Researcher: The target is a CheW-like domain-containing protein from Cyanobacteriota.

Target sequence: MDNSVLTLTTTRRGEIAPPNLGESYLKFEVGQGTQVGLPMRQVQEVMVLQPRYLTPIPNMMPGLLGLMHRRSKVLWVIDLAMLLDVGRLDYSPQQYDIVILRTGSIAVAAAVKRVDGIAWALPDTLQPVPSHVTKGLIPYSRACILQAQDVIFMLDGEAILQAPLLQHS

Starting minibinder: MASEVTDLFDAMDEKGLDLASVLDELKDFVEEKQKNKKGPVTPKDIIDFLAEVVERYEQAQNQ

Computed backbone of the complex, before any changes:
């Protein structure tokens, strides 16, 4: 951990800037206790979706829950825990916690267990993903943050948006 | 087929269709087909239905 918190920084315009906290990310939980993060630049929106507004589509790829309408777009809703092979959502939840992620013009709604909030990470706190994690995490995780008793997997939103379940039928 | 479905909805939005209403129609179609058909609803059934919705709205706009 560097000591940047004790050092004032300046902007390119010469103004005094607040200490650099690193990149902001959305922290949330998938499956049974898997903590993950997504850079805020890849988060379009966080919302709650009532089940009646999810249009289920049967017999598609596993992990595709159905379709939702938001802001003049129709998006696939995916069970992110299933994509990452860390579990699945309850069969008939009271509500869906949704993270809409986007890169460029492509977006998807990820249904998750719980959204925890926004946090910050300096680049030098990011570690390579350990090789012993669940195989489903590896293609979609860019790094991890090791805390005292927890691991936060920093997800790659572009990789998620390119997942085969969204590209093939 | 996943990308085909969202492409069709993007096309519908460009034509001015009410996407929430189209989703309601799709939901009704899926529910009816599951009740009356002995086989599963397929991705082709979904694509065909959405294509027919586009065609119907285009015909209504041309009258």

Modeller: All structures and binding outcomes here are computed predictions, not assay results.

Researcher: The first variant combines L19F and I46V. Binder L19, in helix 2, rests on target K73 and V74, and binder I46, in helix 3, on target I57. How does it fare against the starting design?

Modeller: It is predicted to fare far worse, so the start remains the baseline. F19 adds target H69 and S72, and V46 keeps target I57, but binder A2 loses its backbone hydrogen bond to target W76 and binder L23 leaves target V74. The ring may displace its neighbours, though either replacement could be responsible.

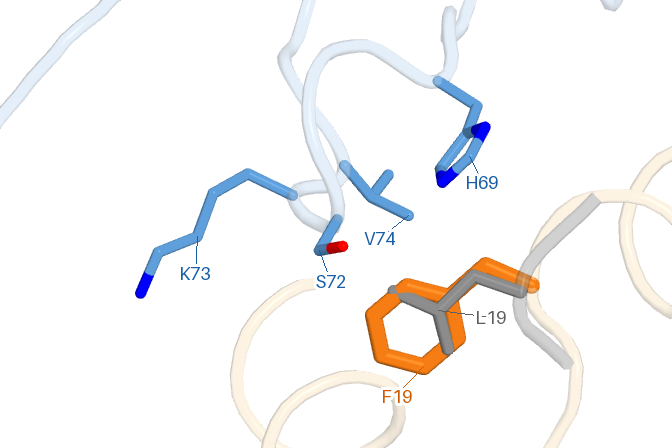
L19F beside target H69, S72, K73 and V74, with the old side chain gray, the new one orange and target residues blue. Only one of the repeated predictions is pictured each time, with dashes for its possible hydrogen bonds; a bond that most other predictions lack is treated as absent in the text.

Researcher: Binder S3, in helix 1, only grazes target L166 and Q167. Is binding gained or reduced with S3F?

Modeller: Gained, in the prediction, and S3F enters the baseline. F3 lies against target I106 and L166. The ring probably covers a hydrophobic patch that a small, polar serine leaves exposed.

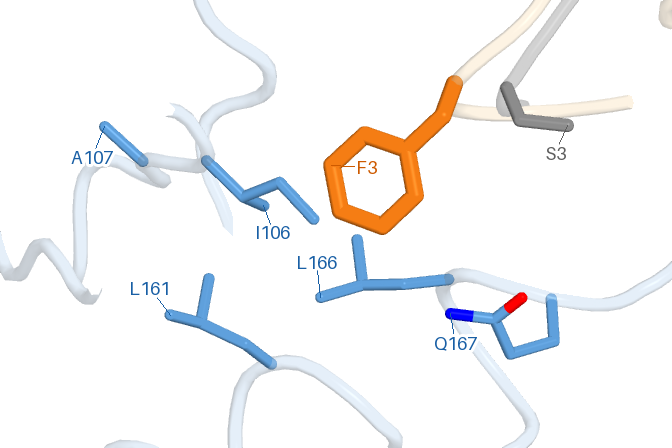
S3F with target I106, L161, L166 and Q167.

Researcher: Binder D13, in helix 1, brushes target S72, while binder V30, in helix 2, meets target I57. Do D13T and V30F make a better or a worse binder?

Modeller: A far worse one, as modelled, and neither is kept. T13 hydrogen-bonds to the backbone of target S72, and F30 still meets target I57. Binder L23 loses target T55, but the contacts do not explain so large a drop.

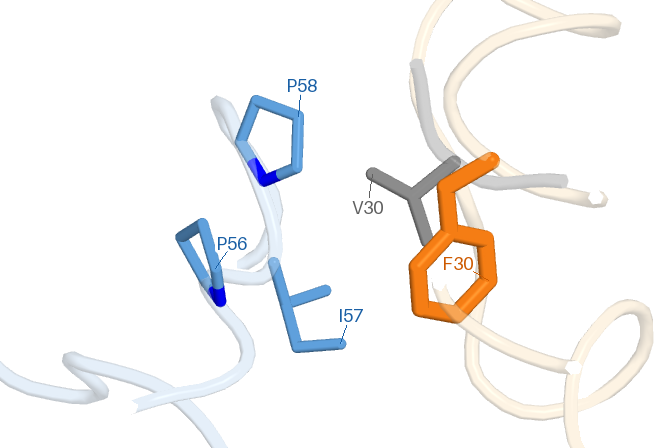
V30F with target P56, I57 and P58.

Researcher: Binder V5, in helix 1, sits on target W76, and binder P43, in helix 3, on target M60. Are V5M and P43V expected to increase affinity?

Modeller: No; a large decrease is expected, so the baseline stands. Both keep their partners, but binder T6, L19 and L23 lose target L75, S72 and T55 respectively, while other contacts form. The new shapes may reseat the helices, even though both replacements are nonpolar.

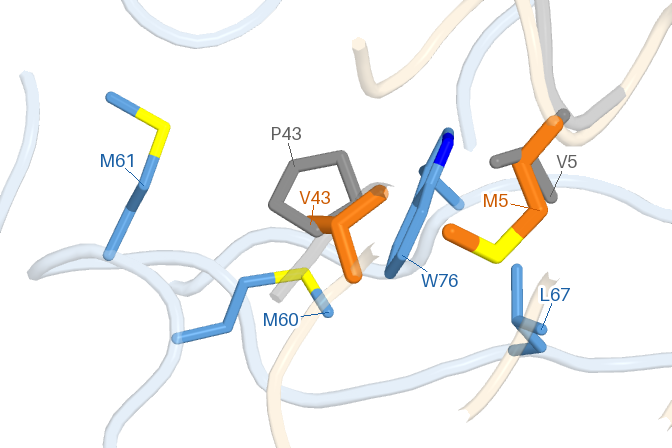
V5M and P43V with target M60, M61, L67 and W76.

Researcher: Binder D13 has only a glancing contact with target S72, as does binder A20, in helix 2, with target H69. How does the variant with D13Y and A20D compare with the baseline?

Modeller: It is predicted to fare better, and both are carried forward. Y13 rests against target S72, while D20 touches and hydrogen-bonds to target H69. Firming up these marginal contacts probably helps, though the credit cannot be divided.

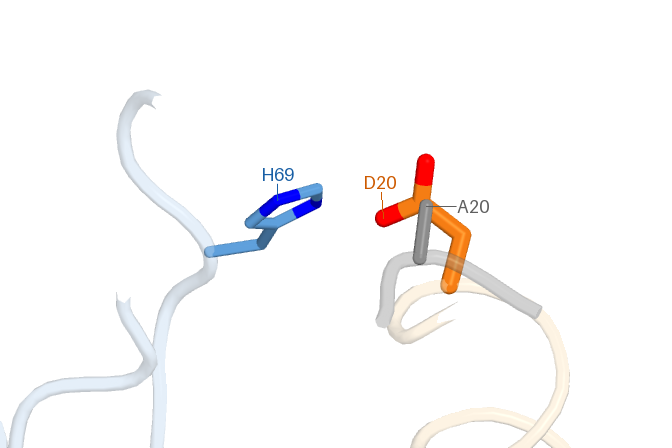
A20D with target H69.

Researcher: Binder A2, in helix 1, touches target W76 and L166, with a backbone hydrogen bond to W76. Binder D20 bonds to target H69. Is binding gained or reduced with A2D and D20E?

Modeller: Predicted binding is reduced, and both are dropped. The hydrogen bonds survive, but D2 trades its packing against target W76 and L166 for target S169. A carboxylate probably suits that hydrophobic spot poorly, although the longer E20 may also cost something.

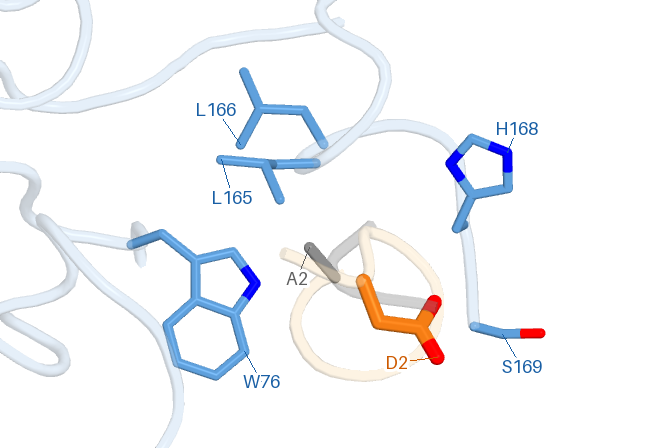
A2D with target W76, L166 and S169.

Researcher: Binder V5 leans on target W76, and binder Y13 on target S72. Do V5E and Y13K give a better or a worse binder?

Modeller: A far worse one in the prediction, leaving the baseline as it is. No reliable bound arrangement emerges, so new contacts cannot be read. Putting a charge against the target's tryptophan and removing the binder's tyrosine ring are both plausible causes.

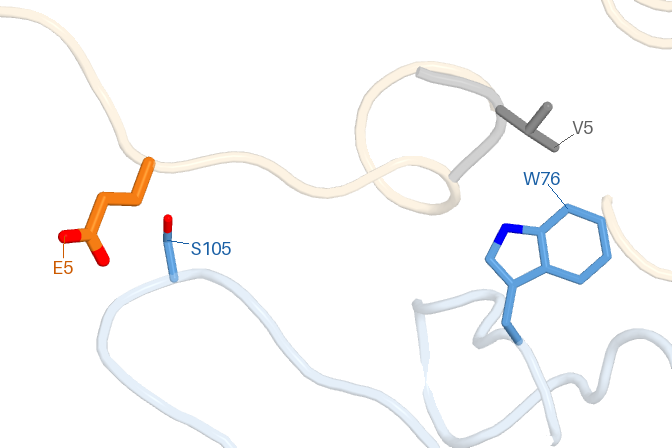
V5E laid onto the earlier design's pose, with target W76 and S105.

Researcher: Binder K27, in helix 2, scarcely reaches target T55 and P56. Is K27R expected to increase affinity?

Modeller: No; little change is expected, and lysine stays. R27 hydrogen-bonds to the backbone of target R52 and L54 and touches target T55. Those bonds may only repay the cost of taking a flexible, charged side chain away from water.

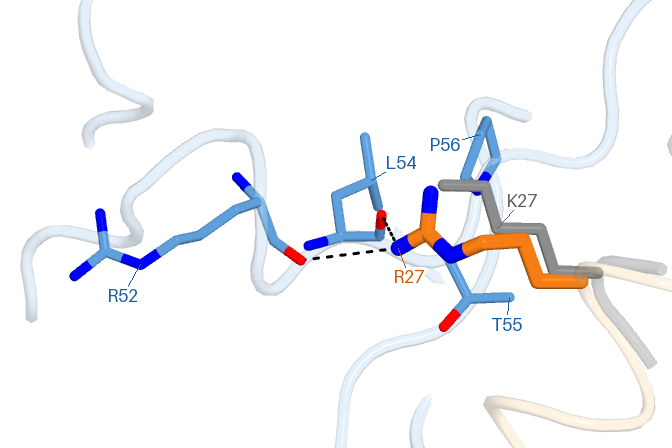
K27R with target R52, L54, T55 and P56.

Researcher: Binder L19 now nestles among target H69, S72 and V74, while binder T42, in a loop, skims target M60. How do L19Y and T42D fare together?

Modeller: Far worse than the baseline, as computed, with no dependable placement, so neither is adopted. Both variants with a ring at binder position 19 do badly, suggesting limited room, but each carries a second replacement. Here that puts a charge near the target's nonpolar M60.

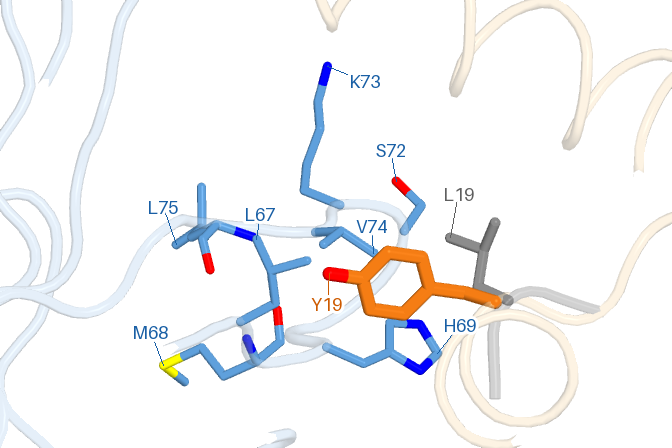
L19Y laid onto the earlier design's pose, with target H69, S72, K73 and V74.

Researcher: Binder D20 both touches and hydrogen-bonds to target H69. Is binding gained or reduced with D20S?

Modeller: Neither; predicted binding is about unchanged, and aspartate stays. S20 keeps the hydrogen bond without the packing, which suggests that a small polar partner suffices and negative charge is not essential.

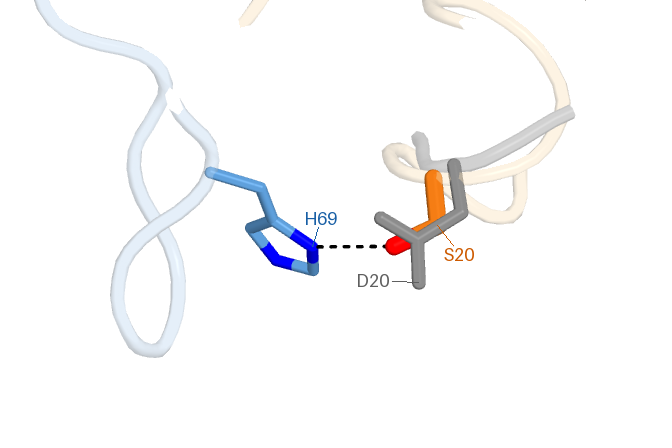
D20S with target H69.

Researcher: Binder A2 contacts target W76 and L166, and binder T6, a helical turn along, contacts target L75 and W76. Do A2L and T6Q make a better or a worse binder?

Modeller: A better one, by prediction, and both join the baseline. L2 retains alanine's contacts and backbone hydrogen bond while reaching target M61 and L64. Q6 retains threonine's packing and hydrogen-bonds to the backbone of target W76 and A107. Binder F3 also gains target V108. Leucine probably fills hydrophobic space while glutamine's longer reach satisfies backbone polar groups, but neither is tested alone.

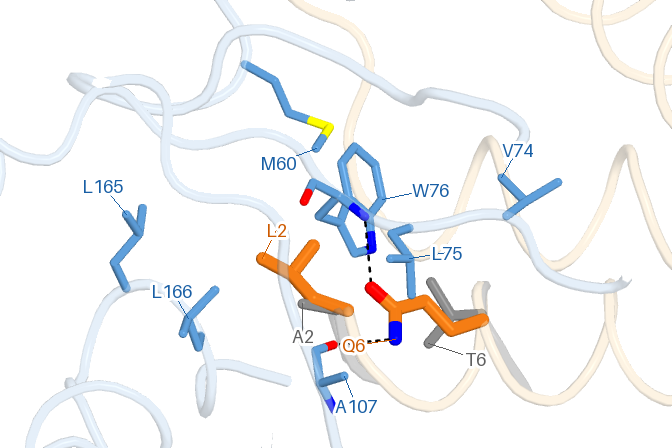
A2L and T6Q with target L75, W76, A107 and L166.

Researcher: Binder F9, in helix 1, covers target V74. Is F9E expected to increase affinity?

Modeller: No; a large decrease is expected, and F9 stays. The variant has no trustworthy docked position. As a lone replacement, it shows that this site matters in the model, probably because a charged glutamate cannot substitute for a ring against valine.

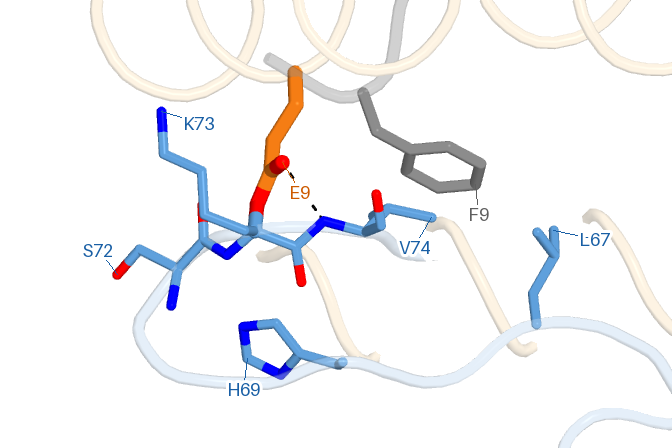
F9E with target L67, H69, K73 and V74.

Researcher: Binder F3 lies on target I106, V108 and L166. Binder L23, in helix 2, sits among target T55, L67, H69 and V74. How does the variant with F3P and L23S fare?

Modeller: Far worse than the baseline in the prediction, and it is discarded. Its placement is uncertain. Both replacements remove hydrophobic bulk from well-packed sites, which is the likely cause, and proline could also alter the start of helix 1.

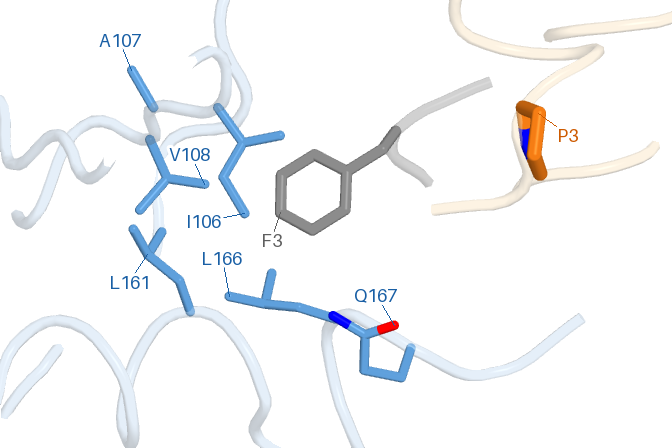
F3P laid onto the earlier design's pose, with target I106, V108 and L166.

Researcher: Starting from those same contacts of binder F3 and L23, is binding gained or reduced with F3Y and L23Q?

Modeller: Greatly reduced, as modelled, again without a settled position, so F3 and L23 remain. Size is roughly preserved here, which points to added polarity as the problem. Whether the hydroxyl, the amide or both are responsible is unresolved.

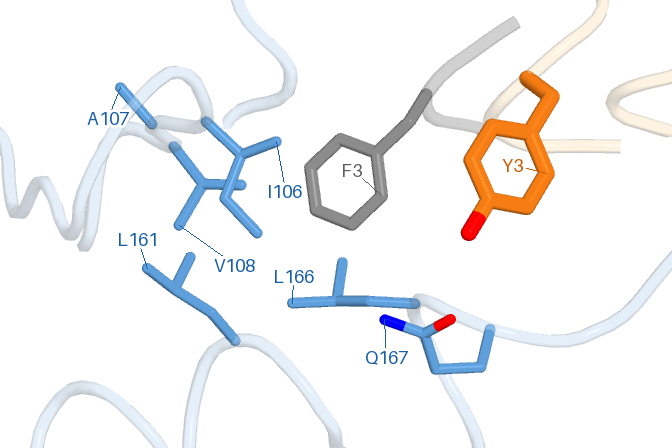
F3Y laid onto the earlier design's pose, with target I106, V108 and L166.

Researcher: Binder P43 touches target M60 and M61, while binder Q59, also in helix 3, has no consistent target contact. Do P43A and Q59R make a better or a worse binder?

Modeller: Neither; it is predicted to stay comparable, and the baseline holds. A43 only brushes target M60 and S169, and R59 finds no steady partner. The proline's packing seems to contribute little.

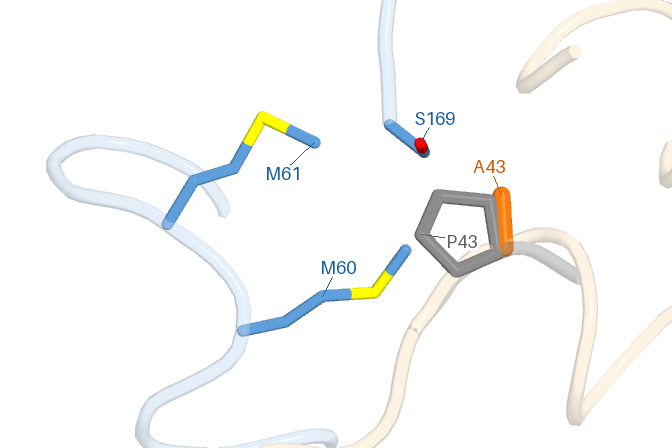
P43A with target M60, M61 and S169.

Researcher: Binder M1, at the chain's start, touches target S169, and binder K27 now rests on target P56. Are M1A and K27R expected to increase affinity?

Modeller: No; essentially no change is expected, and neither is kept. A1 still touches target S169, so methionine's length appears dispensable. R27 meets target T55 and hydrogen-bonds to the backbone of target L54, with no evident net benefit.

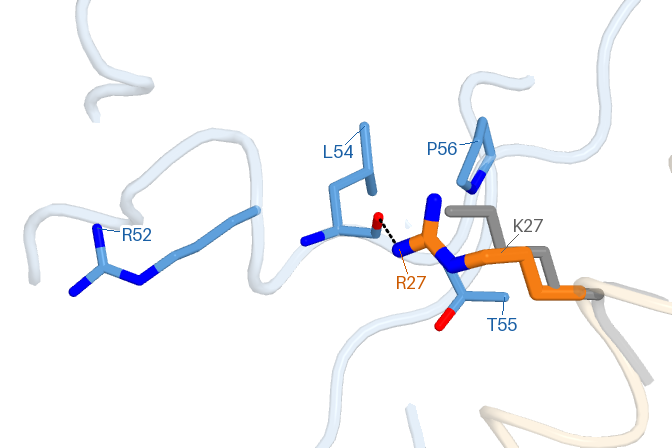
K27R with target R52, L54, T55 and P56.

Researcher: How does K27R fare alone against this baseline, where the lysine contacts target P56?

Modeller: About equally, in the prediction, so K27 stays. R27 keeps target P56 and adds target T55 and the bond to target L54's backbone. As before, the extra contacts may merely offset lost hydration and flexibility.

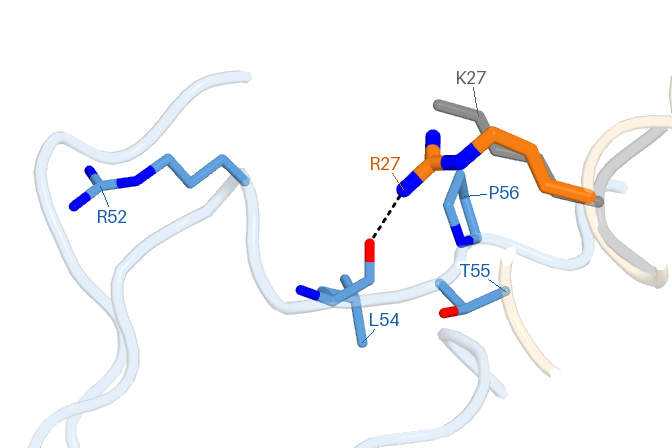
K27R beside target R52, L54, T55 and P56.

Researcher: Binder I46 fits against target I57 and M60. Is binding gained or reduced with I46Y?

Modeller: Predicted binding is sharply reduced, and isoleucine stays. Y46 touches the same residues, but binder K27 loses target P56 and binder P43 loses target M61. The larger ring may wedge this side of the interface apart.

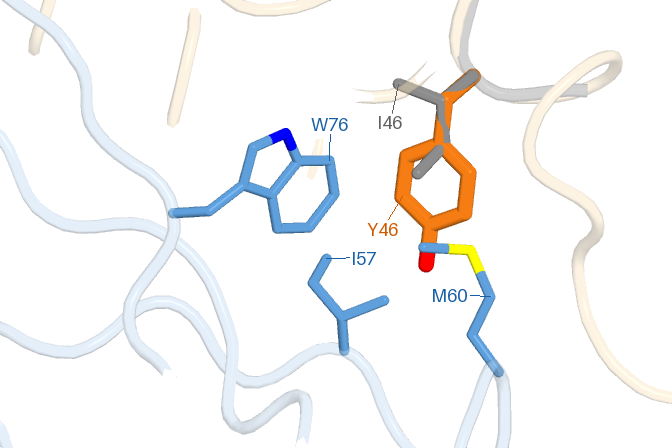
I46Y with target I57, M60 and W76.

Researcher: Binder Q34, in helix 2, hydrogen-bonds to the backbone of target P58. Does Q34W make a better or a worse binder?

Modeller: Neither; it is modelled as comparable and is not adopted. W34 lies against target P58 and N59, and that packing may roughly balance the lost hydrogen bond.

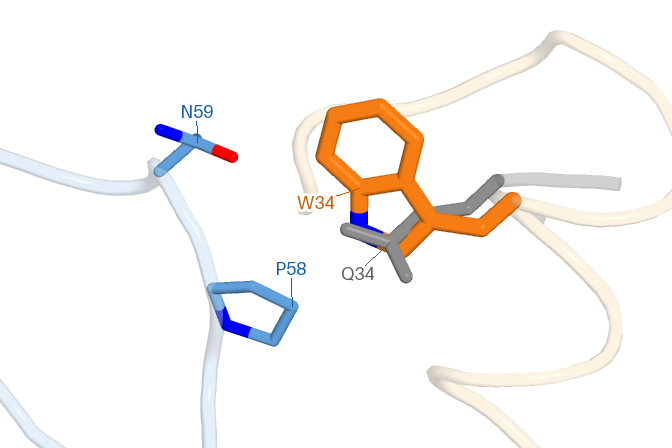
Q34W with target P58 and N59.

Researcher: Which design is best overall?

Modeller: The one carrying A2L, S3F, T6Q, D13Y and A20D. It is predicted to bind far better than the start, with a confidently modelled interface.

Final sequence: MLFEVQDLFDAMYEKGLDLDSVLDELKDFVEEKQKNKKGPVTPKDIIDFLAEVVERYEQAQNQ

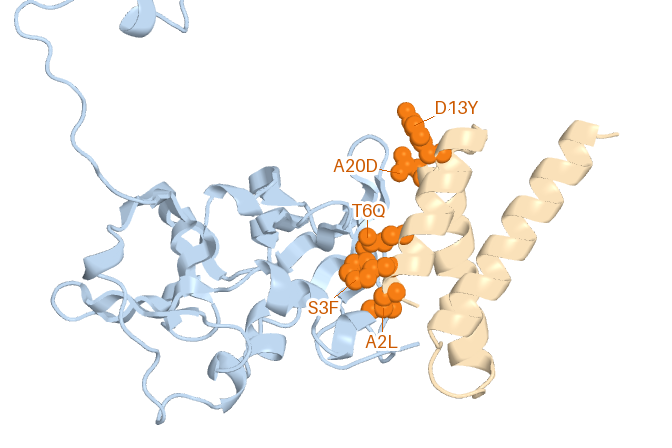
The whole final complex, with the target pale blue, the binder pale orange and side chains that differ from the start as orange spheres.

Researcher: What does this target want from a binder?

Modeller: The predictions favor hydrophobic anchors on helix 1. The clearest are binder F3, against target I106, V108 and L166, and binder F9, against target V74. Paired replacements also support leucine at binder position 2 and valine at 5, around target W76, and leucines at 19 and 23, near target H69 and V74. Binder position 46 favors isoleucine against target I57 and M60.

Around these, they favor polar groups with definite partners: binder Q6 bonding to the target's backbone, and aspartate or serine at binder position 20 bonding to target H69. Binder Y13 rests on target S72, and binder D10 forms a salt bridge with target K73, though neither contribution is isolated.

They argue against charge at binder position 9 and tyrosine at 46 and, less certainly, against charge at 2 or 5, rings at 19 and polar side chains at 23. Extra contacts from arginine at 27 or tryptophan at 34 bring no predicted gain.